Tuning a nanobody against a DUF1801 protein

The target is a DUF1801 domain-containing protein from Bacteroidota, or possibly one domain of it.

Target sequence: MTSVDTYISQFPKSTQKILLTIRKIILDNSENAEEAMAYGIAAYKLNKKPLIYYAAYENHIGLYATPSGHKEFEKELSTYKQGKGSVQFPLNREIPYDLIKRIVVFRNKSLLK

Starting nanobody: QVQLQESGGGLVQAGGSLRLSCTTSGLNLDTAALSWFRQAPGEEREFVGAIMWEIDVADYADSVKGRFTISRDNAKNTFYLQMNSLKTEDTAVYYCAASLRPYSLFRTRADYWGQGTQVTVSS

Folding the sequences together gives this model.
Amino acid sequence: MTSVDTYISQFPKSTQKILLTIRKIILDNSENAEEAMAYGIAAYKLNKKPLIYYAAYENHIGLYATPSGHKEFEKELSTYKQGKGSVQFPLNREIPYDLIKRIVVFRNKSLLK
Amino acid sequence: QVQLQESGGGLVQAGGSLRLSCTTSGLNLDTAALSWFRQAPGEEREFVGAIMWEIDVADYADSVKGRFTISRDNAKNTFYLQMNSLKTEDTAVYYCAASLRPYSLFRTRADYWGQGTQVTVSS
């Protein structure tokens, strides 16, 4: 059992479903991303470089795709609360899985060399 | 064991700048969330800002956004709070903090705390 499995298991079942879906999107759309825990949240790296991280909080999901990843999708993320390198997806709204997938694909391509 | 110590506090005129330092031991600055909080007399401790360095994530309170910046020097095991365009309402005891767990957006809790340093902004 990975440490990300243990991390996900602590949340309500509805939140677990969301996190497992995001996890699957990341793994399906990256080239052998390494999964681990960093900062107490789920972390994904390609060749030791950050790809994307995520976390669940009481009322939202945090996604951390580095500043360049967030800048690339700035317009589509504009309806969400954002910081430098971060975006919040409220749990009382539908999670934008297609947008998350496109962010992962972009981040994956940007790290391939 | 993890230890944090603030320095660099003092008296500064409004509009001025000040840099606070947080010297650390027992902490990996690449993998801990690094944060600053402050507490004015008679107020509850409030979040100032936090950074997760490895993924270049930063979050700042609205009241300081654009004026304050967190930075670090790994060789010195130190991270900083650069405070520009200071206002009298920035007067407080400032605390550096670090967290290895994702508490409530790092805005209310941390695993490790410094002792605090006084910043006084005069008009």
């Amino acid at each position: 059992m990975t440490s990300v499995d243990t991390y996900i298991s602590q949340f309500p079942k509805s939140t677990q479903k969301i996190l497992l879906t995001i996890r699957k999107i990341i793994l399906d759309n990256s080239e052998n991303a390494e999964e681990a825990m960093a900062y107490g949240i789920a972390a994904y790296k390609l060749n030791k470089k950050p790809l994307i991280y995520y976390a669940a909080y009481e009322n939202h999901i945090g996604l951390y795709a580095t500043p360049s990843g967030h800048k690339e999708f700035e317009k589509e993320l504009s309806t969400y609360k954002q910081g430098k390198g971060s975006v919040q997806f409220p749990l009382n709204r539908e999670i934008p899985y297609d947008l998350i997938k496109r962010i992962v694909v972009f981040r994956n391509k940007s790290l391939l060399k | 064991q993890v230890q944090l110590q603030e320095s660099g506090g003092g008296l500064v005129q409004a509009g001025g700048s000040l840099r606070l330092s947080c010297t650390t031991s027992g902490l990996n600055l690449d993998t801990a969330a690094l944060s600053w909080f402050r507490q004015a007399p008679g107020e509850e401790r409030e979040f100032v800002g936090a950074i997760m360095w490895e993924i270049d994530v930063a979050d700042y309170a609205d009241s300081v956004k654009g004026r304050f910046t967190i930075s670090r020097d790994n060789a010195k095991n130190t991270f900083y709070l650069q405070m520009n365009s200071l206002k009298t309402e920035d007067t407080a005891v400032y605390y550096c903090a670090a967290s290895l767990r994702p508490y409530s957006l790092f805005r209310t809790r941390a695993d490790y705390w410094g002792q605090g340093t006084q910043v006084t902004v005069s008009s």

Residues are numbered sequentially along each chain, without an antibody numbering scheme. Every structure and binding effect here is a computed best guess, not a measurement.

The starting design leans on CDR2. Its Met52, Ile55 and Val57 rest against a largely aromatic target surface formed by Tyr39, Pro50, Tyr53 and Tyr64, while its Glu54 and Asp56 form salt bridges with target Lys45 and Lys84. CDR1 reaches target Tyr39, and CDR3 meets target Gly40 and Ile41.

Each mutant is made from the reference, the best design so far, and its mutations are dropped unless it takes over that role.

1. Of the starting design and the P102R, L105R mutant, the better predicted binder is the starting design, by far. In CDR3, Pro102 lies against target Gly40 and Ile41, while Leu105 has no steady contact. The mutant cannot be placed reliably; two bulky, positive side chains may be too much here.

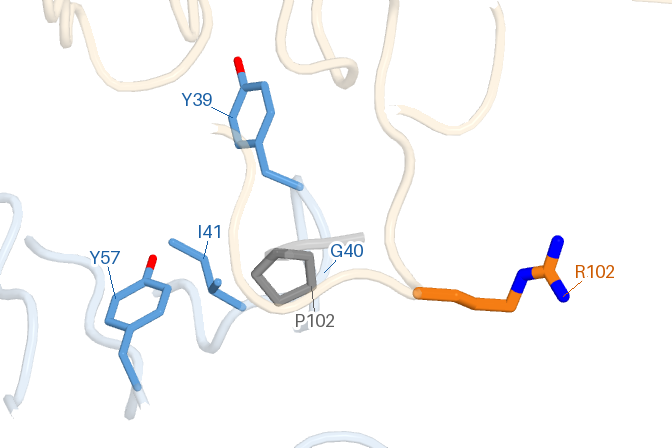
P102R near target Gly40 and Ile41, with the old side chain gray, the new one orange and target residues blue. Each close-up shows one of several predicted models, with close polar atoms joined by dashes; the description keeps to bonds found in a majority of the models.

2. Against the reference, E54K with A58Q likely loses on binding. Lys54 keeps its contacts with target Tyr39 but gives up the salt bridge to Lys45 and the hydrogen bond to Tyr53. Gln58 keeps the backbone bond to target Lys84 but no longer packs against it. Putting a lysine where a target lysine had an acidic partner is a plausible cost.

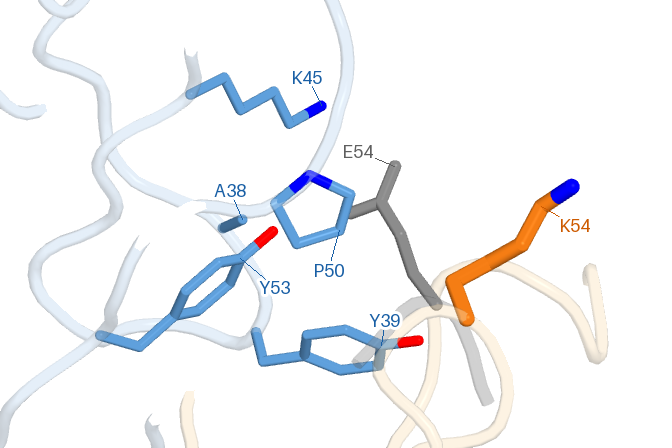
E54K with target Tyr39, Lys45 and Tyr53.

3. Consider I55E, which is predicted to worsen binding greatly. The binder's Ile55 nestles among target Pro50, Tyr53 and Tyr64, and with glutamate no convincing complex emerges. Those rings probably offer a charge little compensation for the water it must shed.

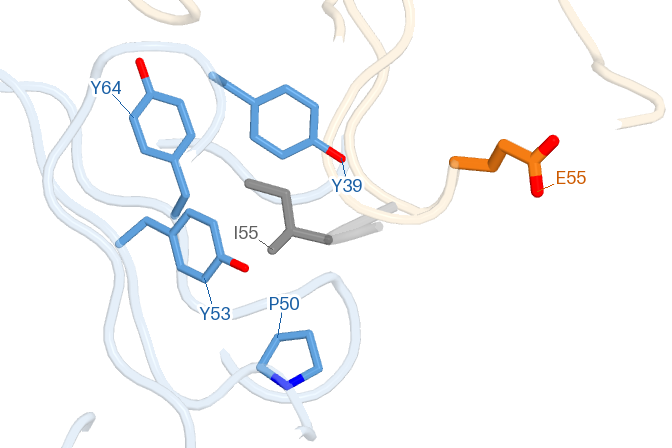
I55E among target Pro50, Tyr53 and Tyr64.

4. Between the reference and T31L, the prediction strongly favors the reference. Thr31 in CDR1 only grazes target Tyr39, yet the mutant has no dependable binding position. So light a contact does not explain the loss.

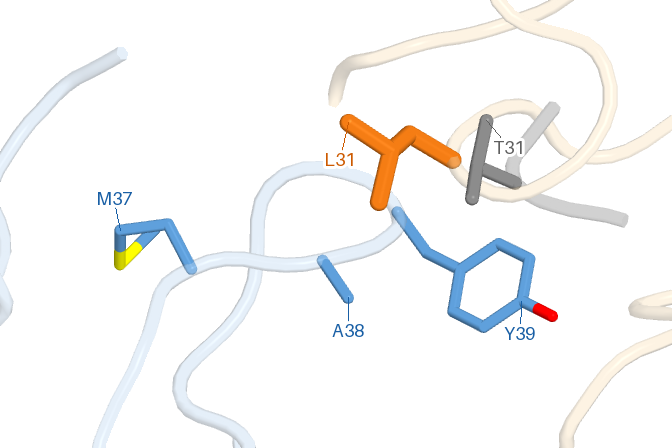
T31L beside target Ala38 and Tyr39.

5. I55W with A58E likely loses heavily on binding. The mutations replace the isoleucine in the target's tyrosine patch and the alanine against target Lys84, and the model cannot settle the complex. Tryptophan may be too large, though the glutamate could also be responsible.

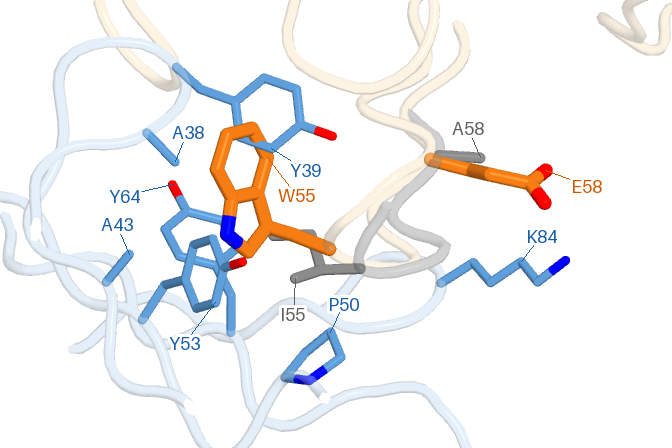
I55W and A58E with target Pro50, Tyr53, Tyr64 and Lys84.

6. Take D30H with A32M, which is expected to leave binding about the same. The binder's backbone bond to target Tyr39 passes from position 30 to Leu29, while His30 and Met32 only brush the target. Elsewhere, binder Glu54 gains contact with target Pro50 and binder Ala58 loses its packing against Lys84. The trades seem to cancel.

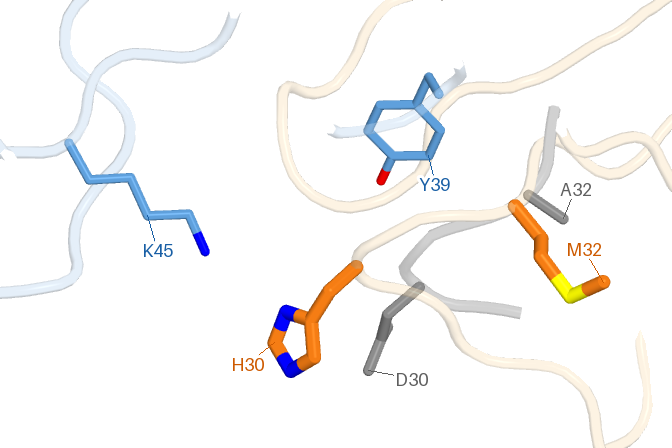
D30H and A32M near target Tyr39 and Lys45.

7. Of the reference and the P102K, L105N mutant, the far better predicted binder is the mutant, which becomes the reference. The nanobody shifts on the target. Lys102 exchanges proline's packing for a backbone-to-backbone bond with target Gly40. Asn105, replacing an idle leucine, hydrogen bonds to both the Gly40 backbone and target Tyr57. Binder Ala58 also gains a bond to target Ser86, while Asp30 and Glu54 lose their backbone bonds to target Tyr39. A compact amide seems well suited to bridging polar groups here, but the two mutations share the credit.

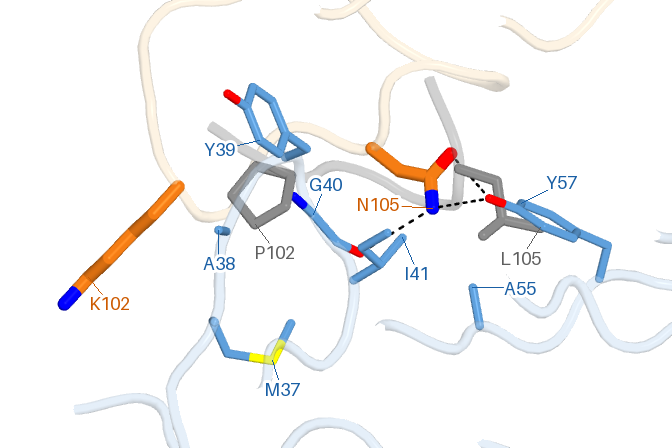
P102K and L105N with target Met37, Gly40 and Tyr57.

8. Against this reference, M52L with N105Y likely loses badly on binding. The binder's Met52 leans on target Tyr39, and its Asn105 links target Gly40 and Tyr57. No credible pose remains, perhaps because a tyrosine ring cannot reproduce the short amide's hydrogen bonds.

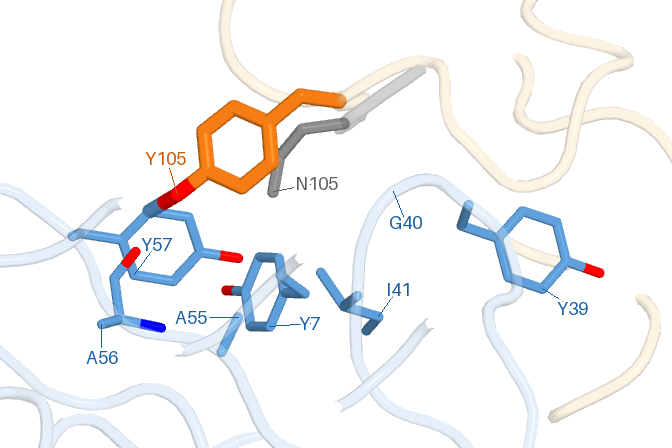
N105Y with target Gly40 and Tyr57.

9. Consider S104T with F106W, a pair predicted to weaken binding sharply. In CDR3, Ser104 skims target Tyr39 and Gly40, while Phe106 bonds backbone to backbone with Tyr39 and sits against Ile41 and Tyr64. The mutant's placement is uncertain; the extra bulk may crowd the loop.

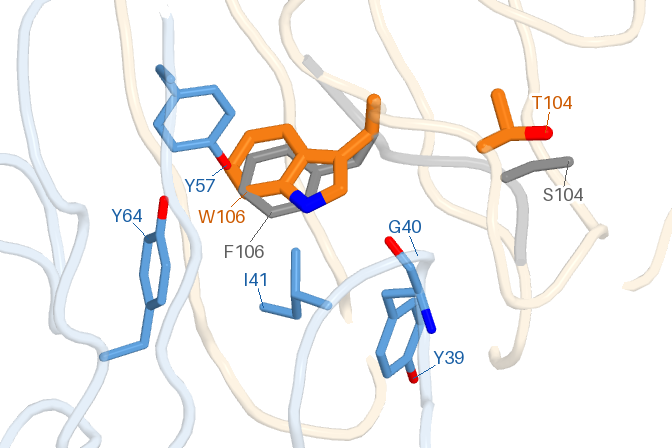
F106W and S104T with target Tyr39, Ile41 and Tyr64.

10. Between the reference and E54L with D59L, the reference is the much better modelled binder. Its Glu54 hydrogen bonds to target Tyr39, and its Asp59 lies lightly against target Tyr64, Ser86 and Gln88. The mutant finds no clear pose, possibly because leucine side chains cannot hydrogen bond with these polar neighbors.

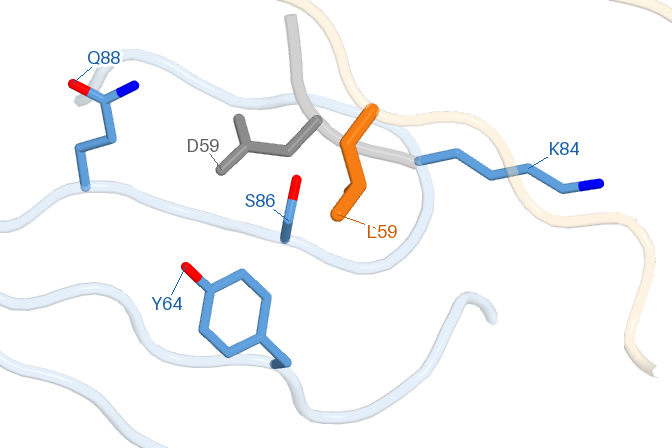
D59L near target Tyr64, Ser86 and Gln88.

11. D56N with V57D likely loses on binding by a wide margin. The binder's Asp56 touches target Pro67 and pairs with Lys84, and its Val57 rests on Tyr64. Moving the negative charge along by one residue removes the salt bridge partner and puts an acid against a ring. Either could explain why no reliable complex forms.

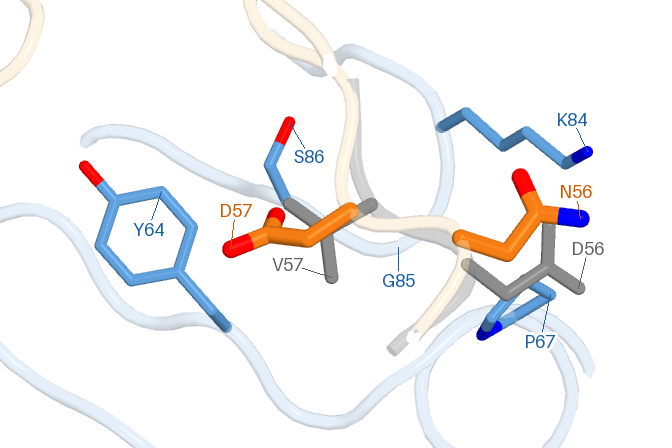
V57D and D56N with target Tyr64, Pro67 and Lys84.

12. Take A33V with A58N, which is expected to impair binding severely. The binder's Ala33 sits against target Tyr39, and its Ala58 backbone bonds to target Lys84 and Ser86. The mutant cannot be docked with confidence. Space may be tight at either site.

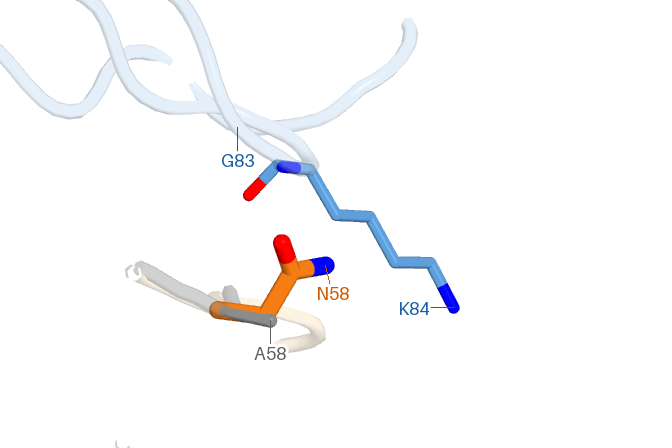
A58N beside target Gly83 and Lys84.

13. Of the reference and A58T, the better predicted binder is the mutant, and it becomes the reference. Thr58 keeps both backbone bonds and adds one from its side chain to the backbone of target Lys84. A short hydroxyl-bearing residue seems to have the right reach. Binder Met52, Asp56 and Val57 gain packing, while Glu54 and Ile55 let go of target Tyr39 and Asp56 leaves Pro67.

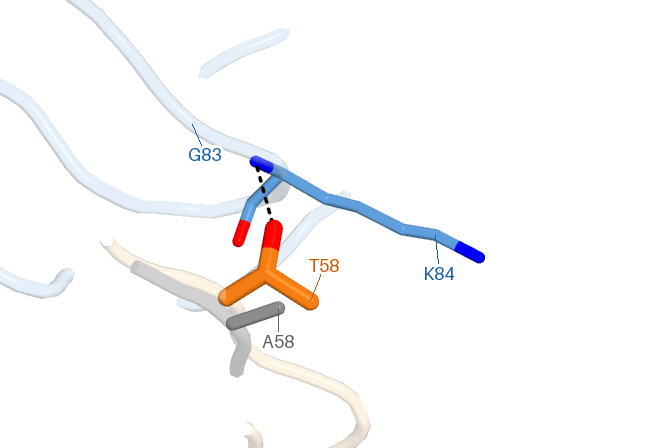
A58T beside target Gly83 and Lys84.

14. Against the reference, A32L with F106L likely loses heavily on binding, and no trustworthy pose is found. The binder's Ala32 hardly meets target Tyr39, whereas its Phe106 lies against target Ile41 and Tyr64. Position 32 accepted methionine in an earlier pose, so suspicion leans toward the lost ring, though that mutation is not tested alone.

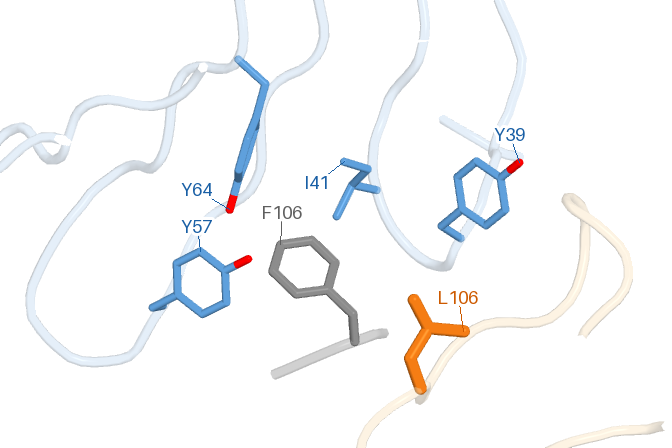
F106L with target Ile41 and Tyr64.

15. Consider M52I with L100V, which is predicted to improve binding and is carried forward. Ile52 keeps methionine's contact with target Tyr39 but not with Tyr64, and position 100 has no steady contact before or after. The gains appear nearby: binder Glu54 pairs with target Lys45 and meets Pro50, and binder Ile55 reaches Thr66, although binder Tyr103 loses packing against target Ser3. The effect may be indirect, through how the loops sit.

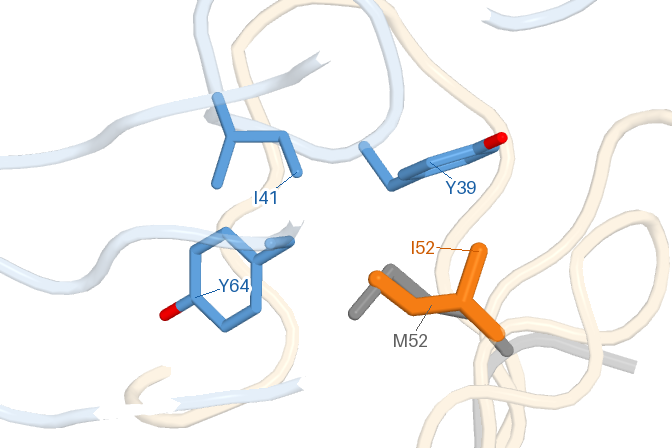
M52I with target Tyr39, Ile41 and Tyr64.

16. Between the reference and E54D with I55H, the reference is expected to bind better. Asp54 loses glutamate's contacts with target Lys45 and Pro50, probably because it is one carbon shorter. His55 stays against target Pro50 and Tyr53 and adds a hydrogen bond to the latter, but loses Thr66.

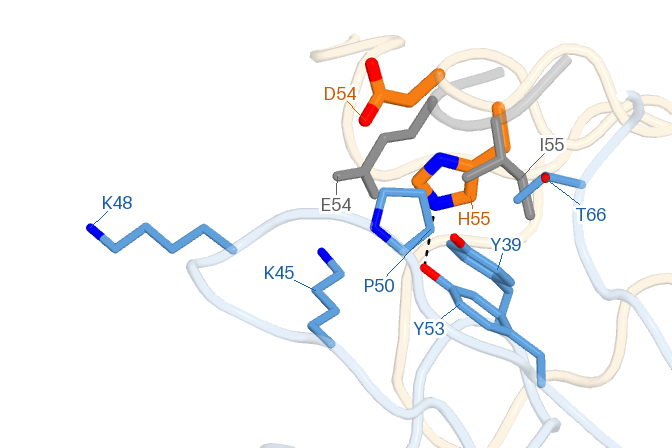
I55H and E54D with target Lys45, Pro50, Tyr53 and Thr66.

17. I52V with T58G likely loses a great deal on binding, with no well-defined complex. Valine offers target Tyr39 less surface than isoleucine does. Glycine removes the hydroxyl that bonds to target Lys84 and may loosen the binder's backbone there.

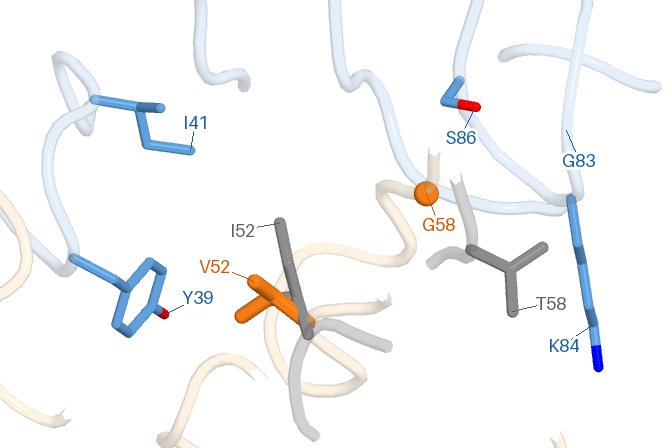
T58G and I52V with target Tyr39, Lys84 and Ser86.

18. Take R107K, which is predicted to worsen binding. Both CDR3 side chains lie against target Tyr57, so the contacts do not explain the difference. Arginine's flat guanidinium group may simply suit a ring better.

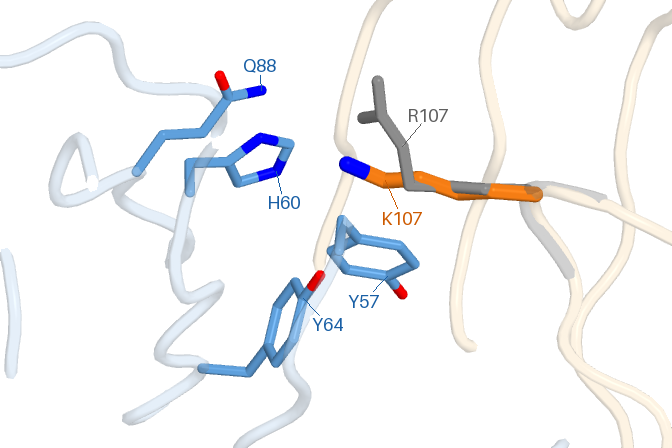
R107K near target Tyr57 and His60.

The best design overall is mutant 15, which carries M52I, A58T, L100V, P102K and L105N. It has a confidently modelled interface and is predicted to bind far better than the start.

Final sequence: QVQLQESGGGLVQAGGSLRLSCTTSGLNLDTAALSWFRQAPGEEREFVGAIIWEIDVTDYADSVKGRFTISRDNAKNTFYLQMNSLKTEDTAVYYCAASVRKYSNFRTRADYWGQGTQVTVSS

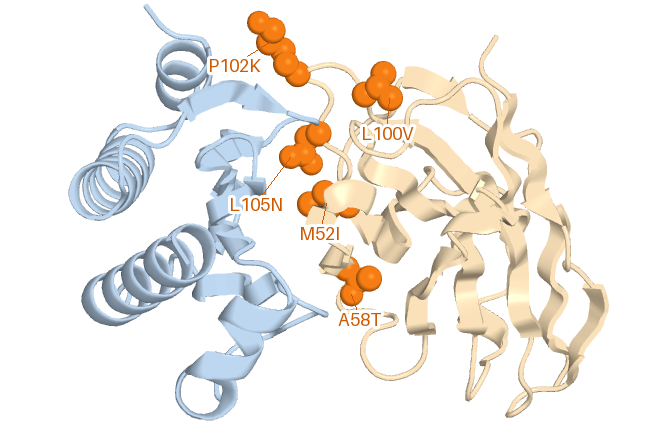
The final complex, with the target pale blue, the binder pale orange and side chains that differ from the start as orange spheres.

So what does this target want? In CDR2, the predictions favor medium-sized hydrophobic residues against its tyrosines: Ile52 at target Tyr39, Ile55 at Pro50 and Tyr53, and Val57 at Tyr64. Acids flank them, with binder Glu54 reaching target Lys45 and Asp56 pairing with Lys84. Binder Thr58 adds a short hydroxyl for the Lys84 backbone, and framework Asp62 pairs with target Lys81.

In CDR3, they favor hydrogen bonds to target Gly40, from the Lys102 backbone and the compact Asn105 amide. The binder's Phe106 supplies a ring for target Ile41 and Tyr64, and its Arg107 covers Tyr57.

The predictions argue against glutamate at binder position 55, leucine at 31 and lysine at 107. With less certainty, since these mutations came in pairs, they also discourage removing or shortening the acid at 54, moving the charge from 56 to 57, adding bulk at 55 or 105, and resizing Phe106.